# Designing a nanobody against Pcc1

The target is the archaeal transcription factor Pcc1.

Target sequence: MNSTVEIDAENPGELQKILEPSLSSDNTVQYELNAGKEKIKIKVDTEGLGPLRGCTDTVFRLATLAKKLC

Starting nanobody (VHH), numbered sequentially like the target: QVQLVESGGGLVQAGGSLRLSCAASGSNFSTNIMGWYRQAPGKQRELVAAISPYGRTEYADSVKGRFTLSRDNAKNTVYLQMNSLKPEDTAVYYCNVEDINGYWGQGTQVTVSS

Predicted starting complex, target first:
């Protein structure tokens, strides 16, 4: 199962550099970050809706903070 | 595994200063966002300050201009310089590695008397 979060950013590459260490993939979750010109796409892939919800909520929290630090 | 040790808390009079430290071990400290949070009795834990691996900082509105967050990657340590302290700053202060694991220290008590 997966979700995709798209976030507008003035510097998506910088945002990706800040976020990648915070969003580490493991046996239970896969994260894919793709910086475009004016946005970053973050794909979350898990087994099950519960983990998907939890991991996606964490993406929102960390991305909100990371945008303020760009 | 990450271990975080906060220190530098204590009792101080209003208008005083304290410097908090958070020493991290067992992680890639230099690559992560580091944060300070605080929790007063009966309140939710709130973000006080955060610093990126590259030195950019963000502060809660209530502490802007009074608190300064810095990091020393060679020592795996973040510092929170707290000036012009107010009784409203009384709380347990926690440092945190901002990642999916949410590692937290034990906290250090800051008490500001009027």
């Amino acid at each position: 199962m997966n979700s995709t979060v798209e976030i507008d950013a003035e510097n998506p590459g910088e945002l990706q550099k800040i976020l990648e260490p915070s969003l580490s993939s493991d046996n239970t979750v896969q994260y894919e970050l793709n910086a475009g010109k004016e946005k970053i796409k973050i794909k979350v892939d898990t087994e099950g809706l519960g983990p998907l919800r939890g991991c996606t909520d964490t993406v929102f929290r960390l991305a909100t903070l990371a945008k303020k630090l760009c | 595994q990450v271990q975080l040790v906060e220190s530098g808390g204590g009792l101080v009079q209003a208008g005083g200063s304290l410097r908090l430290s958070c020493a991290a071990s067992g992680s890639n400290f230099s690559t992560n966002i580091m944060g300070w949070y605080r929790q007063a009795p009966g309140k939710q834990r709130e973000l006080v300050a955060a610093i990126s691996p590259y030195g950019r900082t963000e502060y809660a509105d209530s502490v802007k201009g009074r608190f300064t967050l810095s990091r020393d990657n060679a020592k795996n340590t973040v510092y929170l310089q707290m000036n012009s302290l107010k009784p409203e700053d009384t709380a347990v202060y926690y440092c945190n590695v901002e990642d999916i694991n949410g590692y937290w220290g034990q906290g250090t008590q800051v008490t500001v008397s009027s």

All structures and changes in binding described here come from computation, not from measurement.

## Round 1: S52H

S52, in the binder's CDR2, rests against L69 on a target helix. With histidine in its place, the design ranks worse, and the starting sequence remains the working design. The variant cannot be placed reliably on the target, so its contacts are unknown. The ring may need more room than serine leaves.

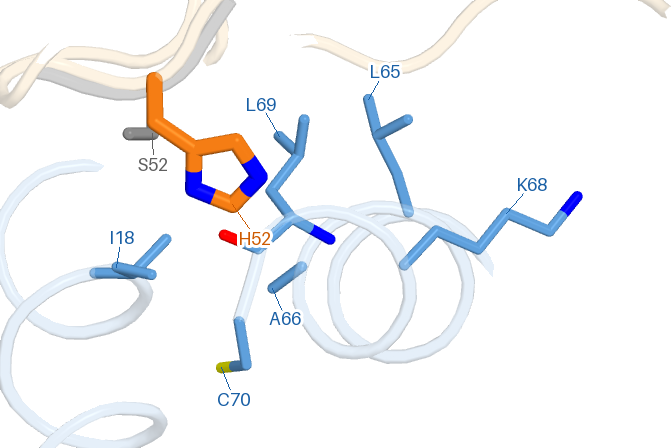
S52H overlaid on the earlier design's complex, with the old side chain gray, the new one orange and target residues, including I18, L65 and L69, blue. Only one of the repeated predictions is pictured each time, with dashes for its possible hydrogen bonds; a bond that most other predictions lack is treated as absent in the text.

## Round 2: T57H

Binder residue T57, also in CDR2, only grazes target L69. The edit to histidine is expected to reduce affinity and is dropped. H57 grazes L69 just as the threonine does, so the contacts do not explain the loss.

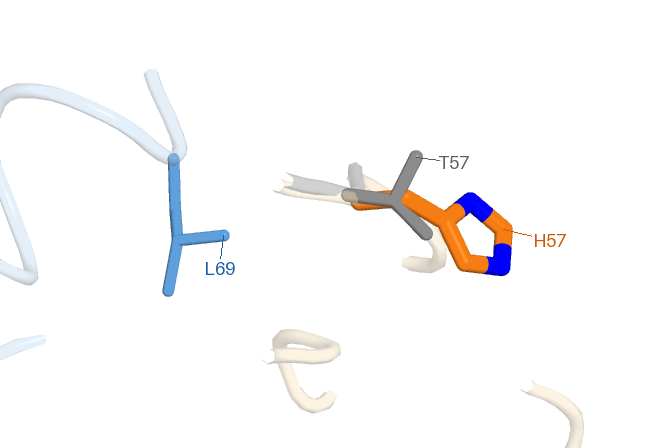
T57H beside target L69.

## Round 3: R56W

In CDR2, the binder's R56 lies against target L69 and hydrogen-bonds to the backbone of C70, the last residue in the target sequence. The tryptophan variant is expected to be a weaker binder and is set aside. Its position on the target is uncertain. A rigid indole probably cannot reproduce arginine's combination of a flexible stem for packing and a polar tip for hydrogen bonding.

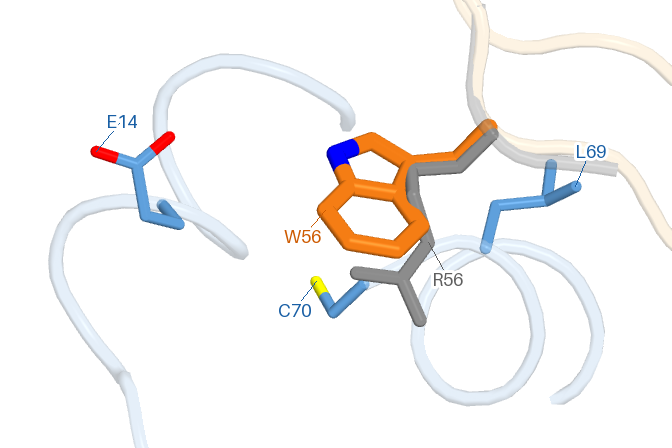
R56W with target E14, L69 and C70.

## Round 4: E98G

E98, in the binder's CDR3, forms a salt bridge with target R61, packs against L65 and makes a backbone hydrogen bond to S22. Replacing it with glycine is predicted to be damaging, so E98 stays.

G98 merely brushes target S22 and L62, and binder I100 loses its backbone bond to S22 and its contact with L23. Binder I33 gains a backbone bond to S22 and binder L47 meets L65, but these gains apparently do not make up for the missing glutamate.

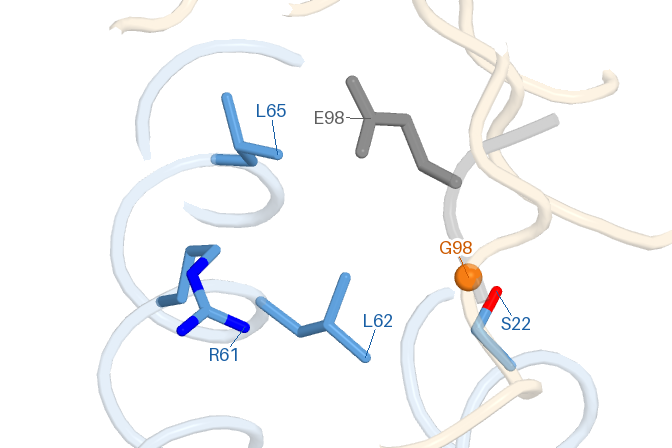
E98G among target S22, R61, L62 and L65.

## Round 5: I33L

The binder's I33, in CDR1, contacts target I18, A66 and L69, a nonpolar patch spanning two helices. The leucine variant ranks worse and is not kept. No dependable model of its complex emerges. Since leucine matches isoleucine in size and hydrophobicity, the result suggests that shape matters here, perhaps isoleucine's branch close to the backbone.

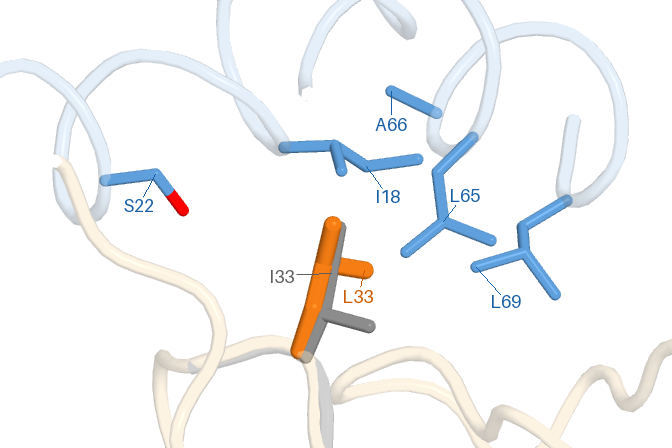
I33L with target I18, S22, L65, A66 and L69.

## Round 6: A50W

A50, in the binder's CDR2, sets its methyl group against target L65 and L69. Tryptophan here is expected to reduce affinity sharply, and alanine is retained. The modelling finds no convincing arrangement of the two proteins. Although an indole suits leucines chemically, it is probably far too large for this space.

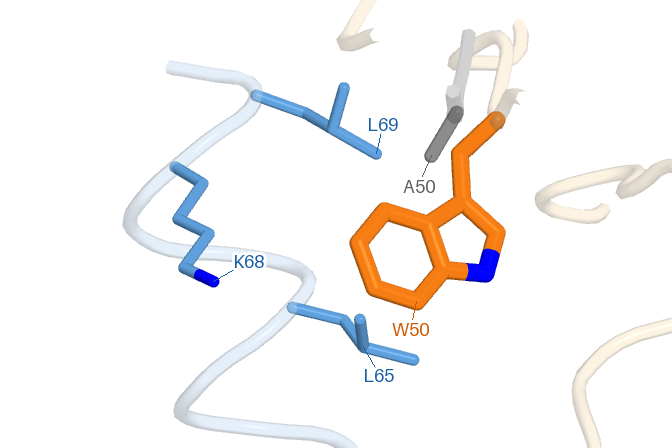
A50W facing target L65, K68 and L69.

## Round 7: I33K

This edit puts lysine at binder position 33, where isoleucine covers target I18, A66 and L69. The variant is expected to be a much weaker binder and is discarded. Its binding geometry is unresolved, but lysine would likely spoil the fit and bring a charge into nonpolar surroundings, where shedding water is costly.

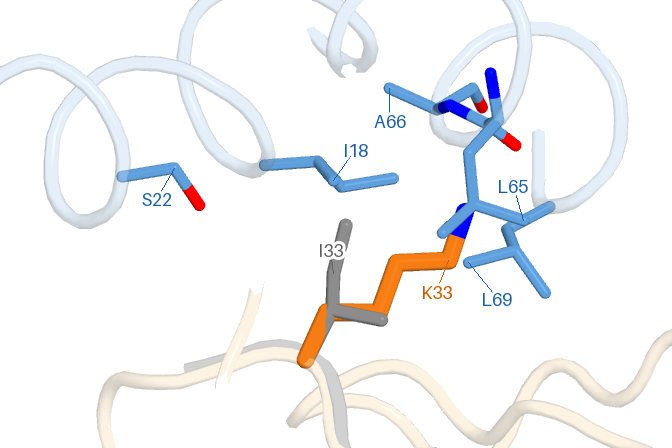
I33K superimposed on the earlier design's complex, near target I18, A66 and L69.

## Round 8: N32G

The binder's N32, in CDR1, makes only glancing contact with target P21 and S22. With glycine, the design ranks worse, and the edit is dropped. G32 touches the same residues just as lightly, while binder I100 loses its backbone bond to S22 and its contact with L23. Glycine may loosen CDR1 and indirectly unsettle CDR3.

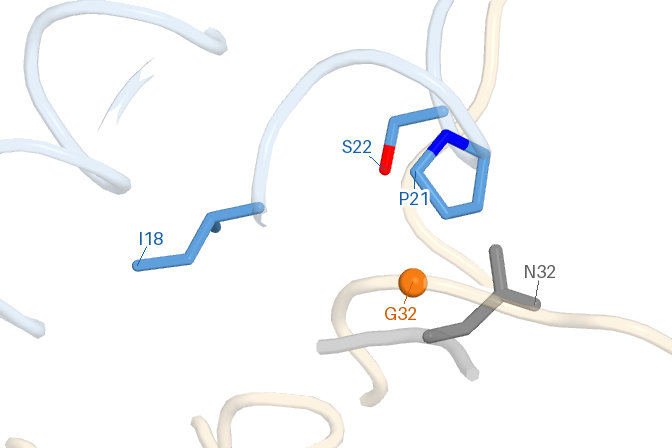
N32G near target I18, P21 and S22.

## Round 9: N32H

Histidine now replaces the same binder asparagine, which skims target P21 and S22. This edit is expected to enhance affinity, and it enters the working design.

H32 packs against target P21 and hydrogen-bonds to its backbone. An imidazole can both lie against a proline ring and donate a hydrogen bond, which probably accounts for the gain. The improvement comes even though binder D99 eases away from S22 and I100 from L23.

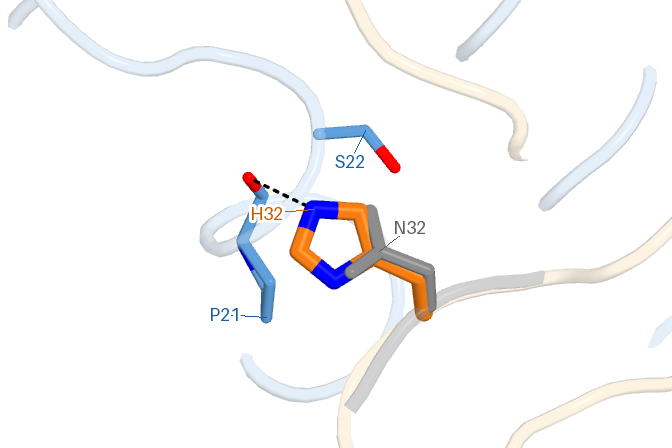
N32H beside target P21 and S22.

## Round 10: E98M

Methionine replaces binder E98, which pairs with target R61, bonds through the backbone to S22 and lies against L65. The change is predicted to be damaging and is not carried forward.

M98 preserves the S22 bond and the L65 contact, and binder D99 settles back against S22. What disappears is the salt bridge. Together with E98G, this points to the negative charge opposite R61 as an important part of the glutamate's contribution.

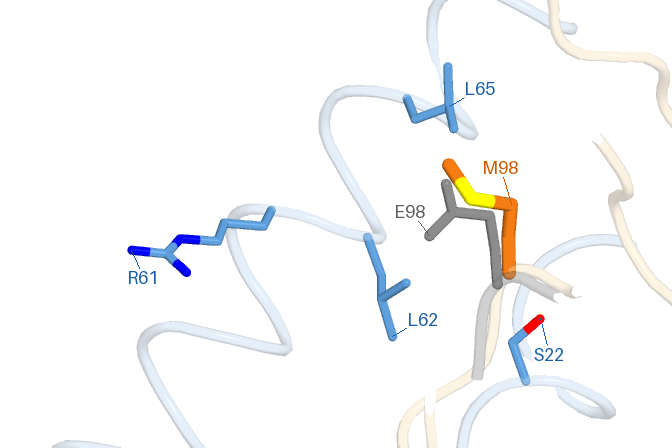
E98M with target S22, R61, L62 and L65.

## Round 11: E58G

E58, in the binder's CDR2, lies against target K68. The glycine variant ranks far worse, so the glutamate stays. G58 no longer reaches K68 and only skims L69, although binder D99 regains its contact with target S22. Lost packing is a likely cause. General attraction between the opposite charges and glycine's extra flexibility may also matter, but no salt bridge is modelled here.

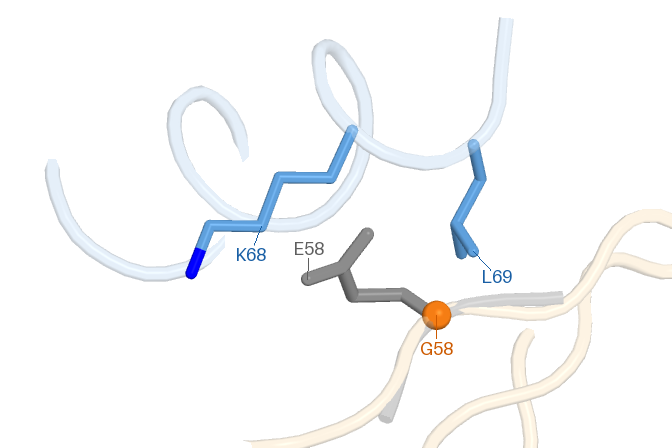
E58G next to target K68 and L69.

## Round 12: D99G

In the working design, CDR3 residue D99 has only faint contact with target P21, S22, S24, R61 and L62. Glycine is predicted to be tolerated but brings no advantage, so D99 remains.

G99 just brushes target S22. Binder I33 loses contact with A66, and I100 loses both its backbone bond to S22 and its contact with target Y31. The contacts do not explain the unchanged ranking, which cautions against blaming that same lost bond alone in rounds 4 and 8.

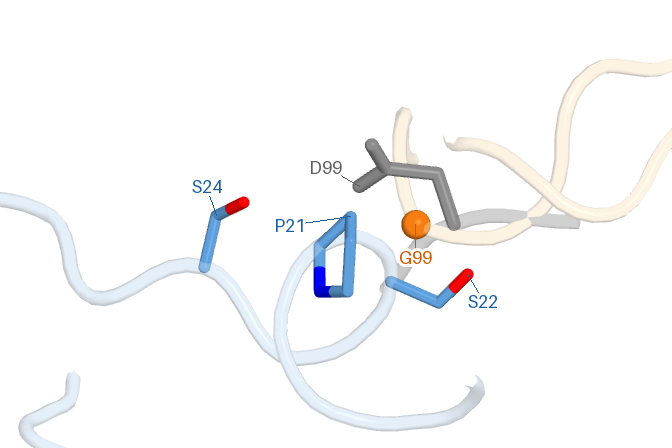
D99G near target P21, S22 and S24.

## Round 13: I33Y

Tyrosine takes the place of binder I33 against target I18, A66 and L69. The edit is expected to reduce affinity greatly and is rejected. The complex cannot be modelled with confidence. With leucine and lysine also faring poorly, the likeliest reading is a close fit around isoleucine that leaves no room for an aromatic ring.

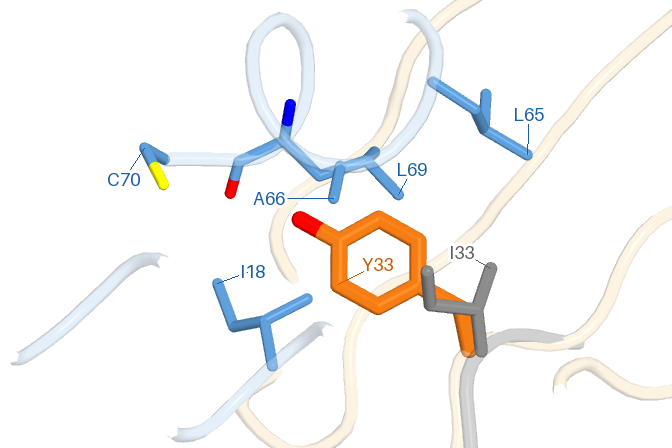
I33Y laid over the earlier design's complex, among target I18, L65, A66 and L69.

## Round 14: Y54K

Y54, in the binder's CDR2, rests on target I18. The lysine variant is expected to be a weaker binder, and tyrosine is kept. K54 makes no lasting contact with the target. A broad ring probably covers I18 better than a flexible, charged chain, which nearby target K17 may also repel.

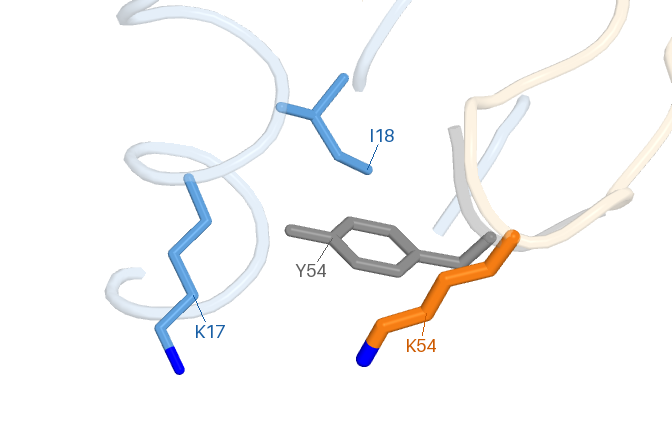
Y54K beside target K17 and I18.

## Round 15: S52K

Lysine replaces the binder's S52, the small residue against target L69. This edit is predicted to be severely damaging and is dropped. There is no trustworthy model of how the variant sits. As with histidine, crowding is plausible, and a positive charge beside the leucine could add to the penalty.

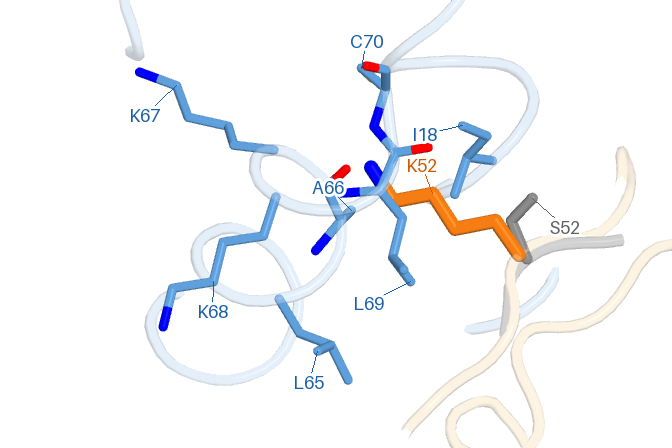
S52K overlaid on the earlier design's complex, near target L65, K68 and L69.

## Round 16: N101K

The binder's N101, in CDR3, lies at the edge of the interface and scarcely reaches target D26. With lysine, the design ranks better, and N32H+N101K becomes the working design. K101 touches target S24 and D26 only lightly and forms no salt bridge. Longer-range attraction to D26 could explain the gain, though the contacts do not establish it.

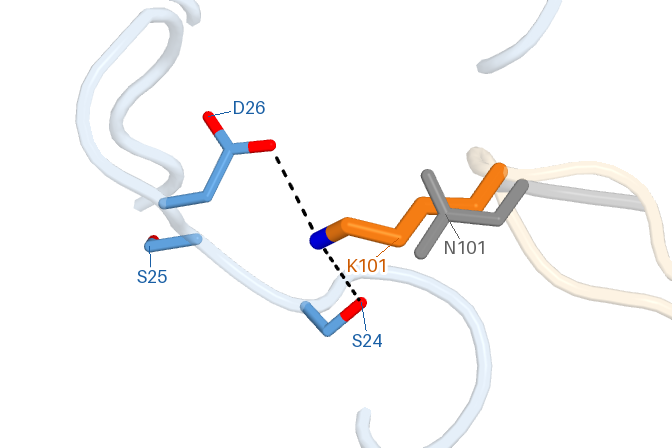
N101K near target S24, S25 and D26.

## Round 17: S52R

Arginine is placed at binder position 52, where serine meets target L69. The result is expected to be a far weaker binder, so the working design is unchanged. Again, no reliable complex is obtained. Histidine, lysine and arginine are all larger than serine, which suggests a tight space, and the long, charged side chains fare worst.

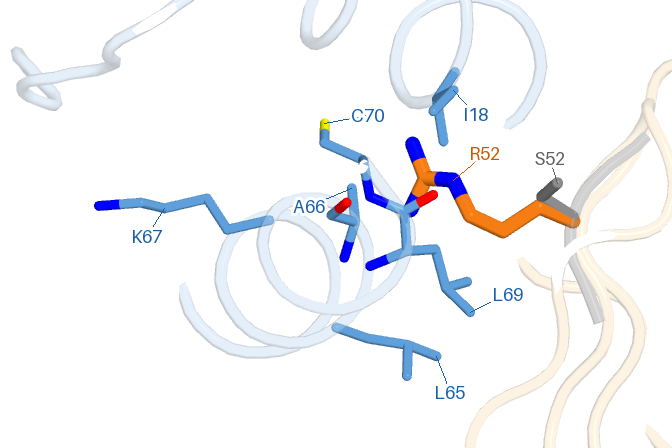
S52R superimposed on the earlier design's complex, with target I18, L65, A66 and L69.

## Round 18: I100V

In the working design, CDR3 residue I100 makes a backbone-to-backbone hydrogen bond with target S22 and packs against target L23, Y31 and T58. Shortening it to valine is predicted to be advantageous, and the edit is kept.

V100 retains all these interactions and adds contact with target S24, while binder Y54 now also meets K17. Valine has the same branching as isoleucine with one carbon fewer, which may let CDR3 settle closer to the target's loop.

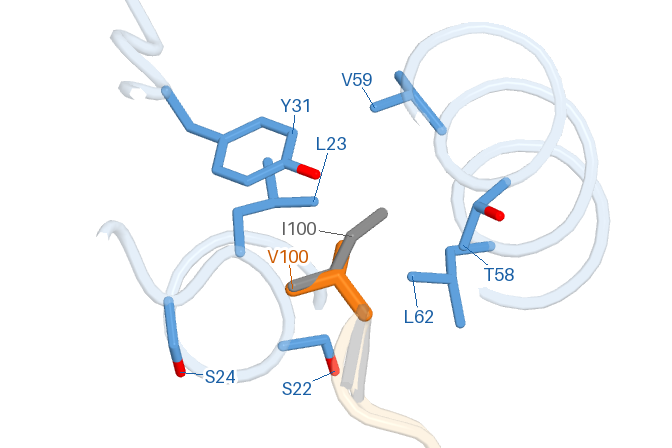
I100V among target S22, L23, S24, Y31 and T58.

## The final design

The best design carries N32H+I100V+N101K. It ranks far better than the starting nanobody, and its interface is predicted with confidence.

Final sequence: QVQLVESGGGLVQAGGSLRLSCAASGSNFSTHIMGWYRQAPGKQRELVAAISPYGRTEYADSVKGRFTLSRDNAKNTVYLQMNSLKPEDTAVYYCNVEDVKGYWGQGTQVTVSS

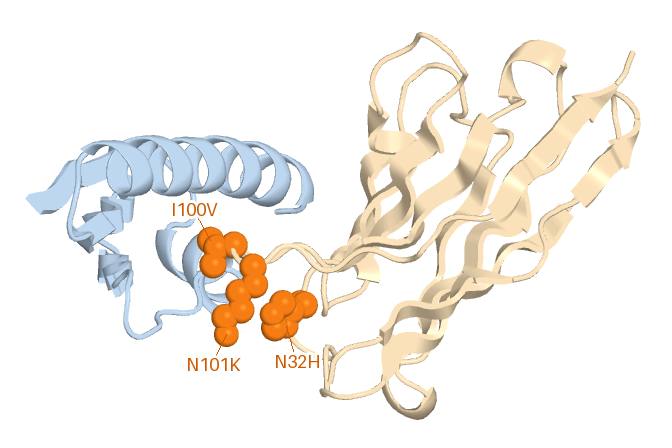
The whole final complex, with the target pale blue, the binder pale orange and the side chains that differ from the start shown as orange spheres.

## What Pcc1 wants from a binder

Against the target's helical patch of I18, L65, A66 and L69, the predictions favor a close fit: isoleucine at binder position 33 and small residues at 50 and 52. Around that patch, they favor the binder's aromatic Y54 over target I18, R56 reaching the backbone of C70, and E58 alongside K68.

Target P21 appears to suit a ring that can also donate a hydrogen bond, as binder H32 does. Target R61 is best matched by the negative charge of binder E98. At binder position 100, compact, nonpolar valine is preferred against target L23, S24, Y31 and T58. Lysine is favored over asparagine at peripheral position 101, possibly because target D26 is close. The final model also shows hydrogen bonds from binder framework residue Y37 to R61 and from binder D99 to S24, although Y37 is untested and D99G was neutral in an earlier design.

The predictions argue most strongly against bulk at binder positions 33, 50 and 52, positive charge at 33 or 52, and glycine at 58. They also disfavor glycine at 32, lysine at 54, tryptophan at 56, histidine at 57 and loss of the charge at 98. Even a conservative edit needs checking, since I33L ranks worse while I100V ranks better.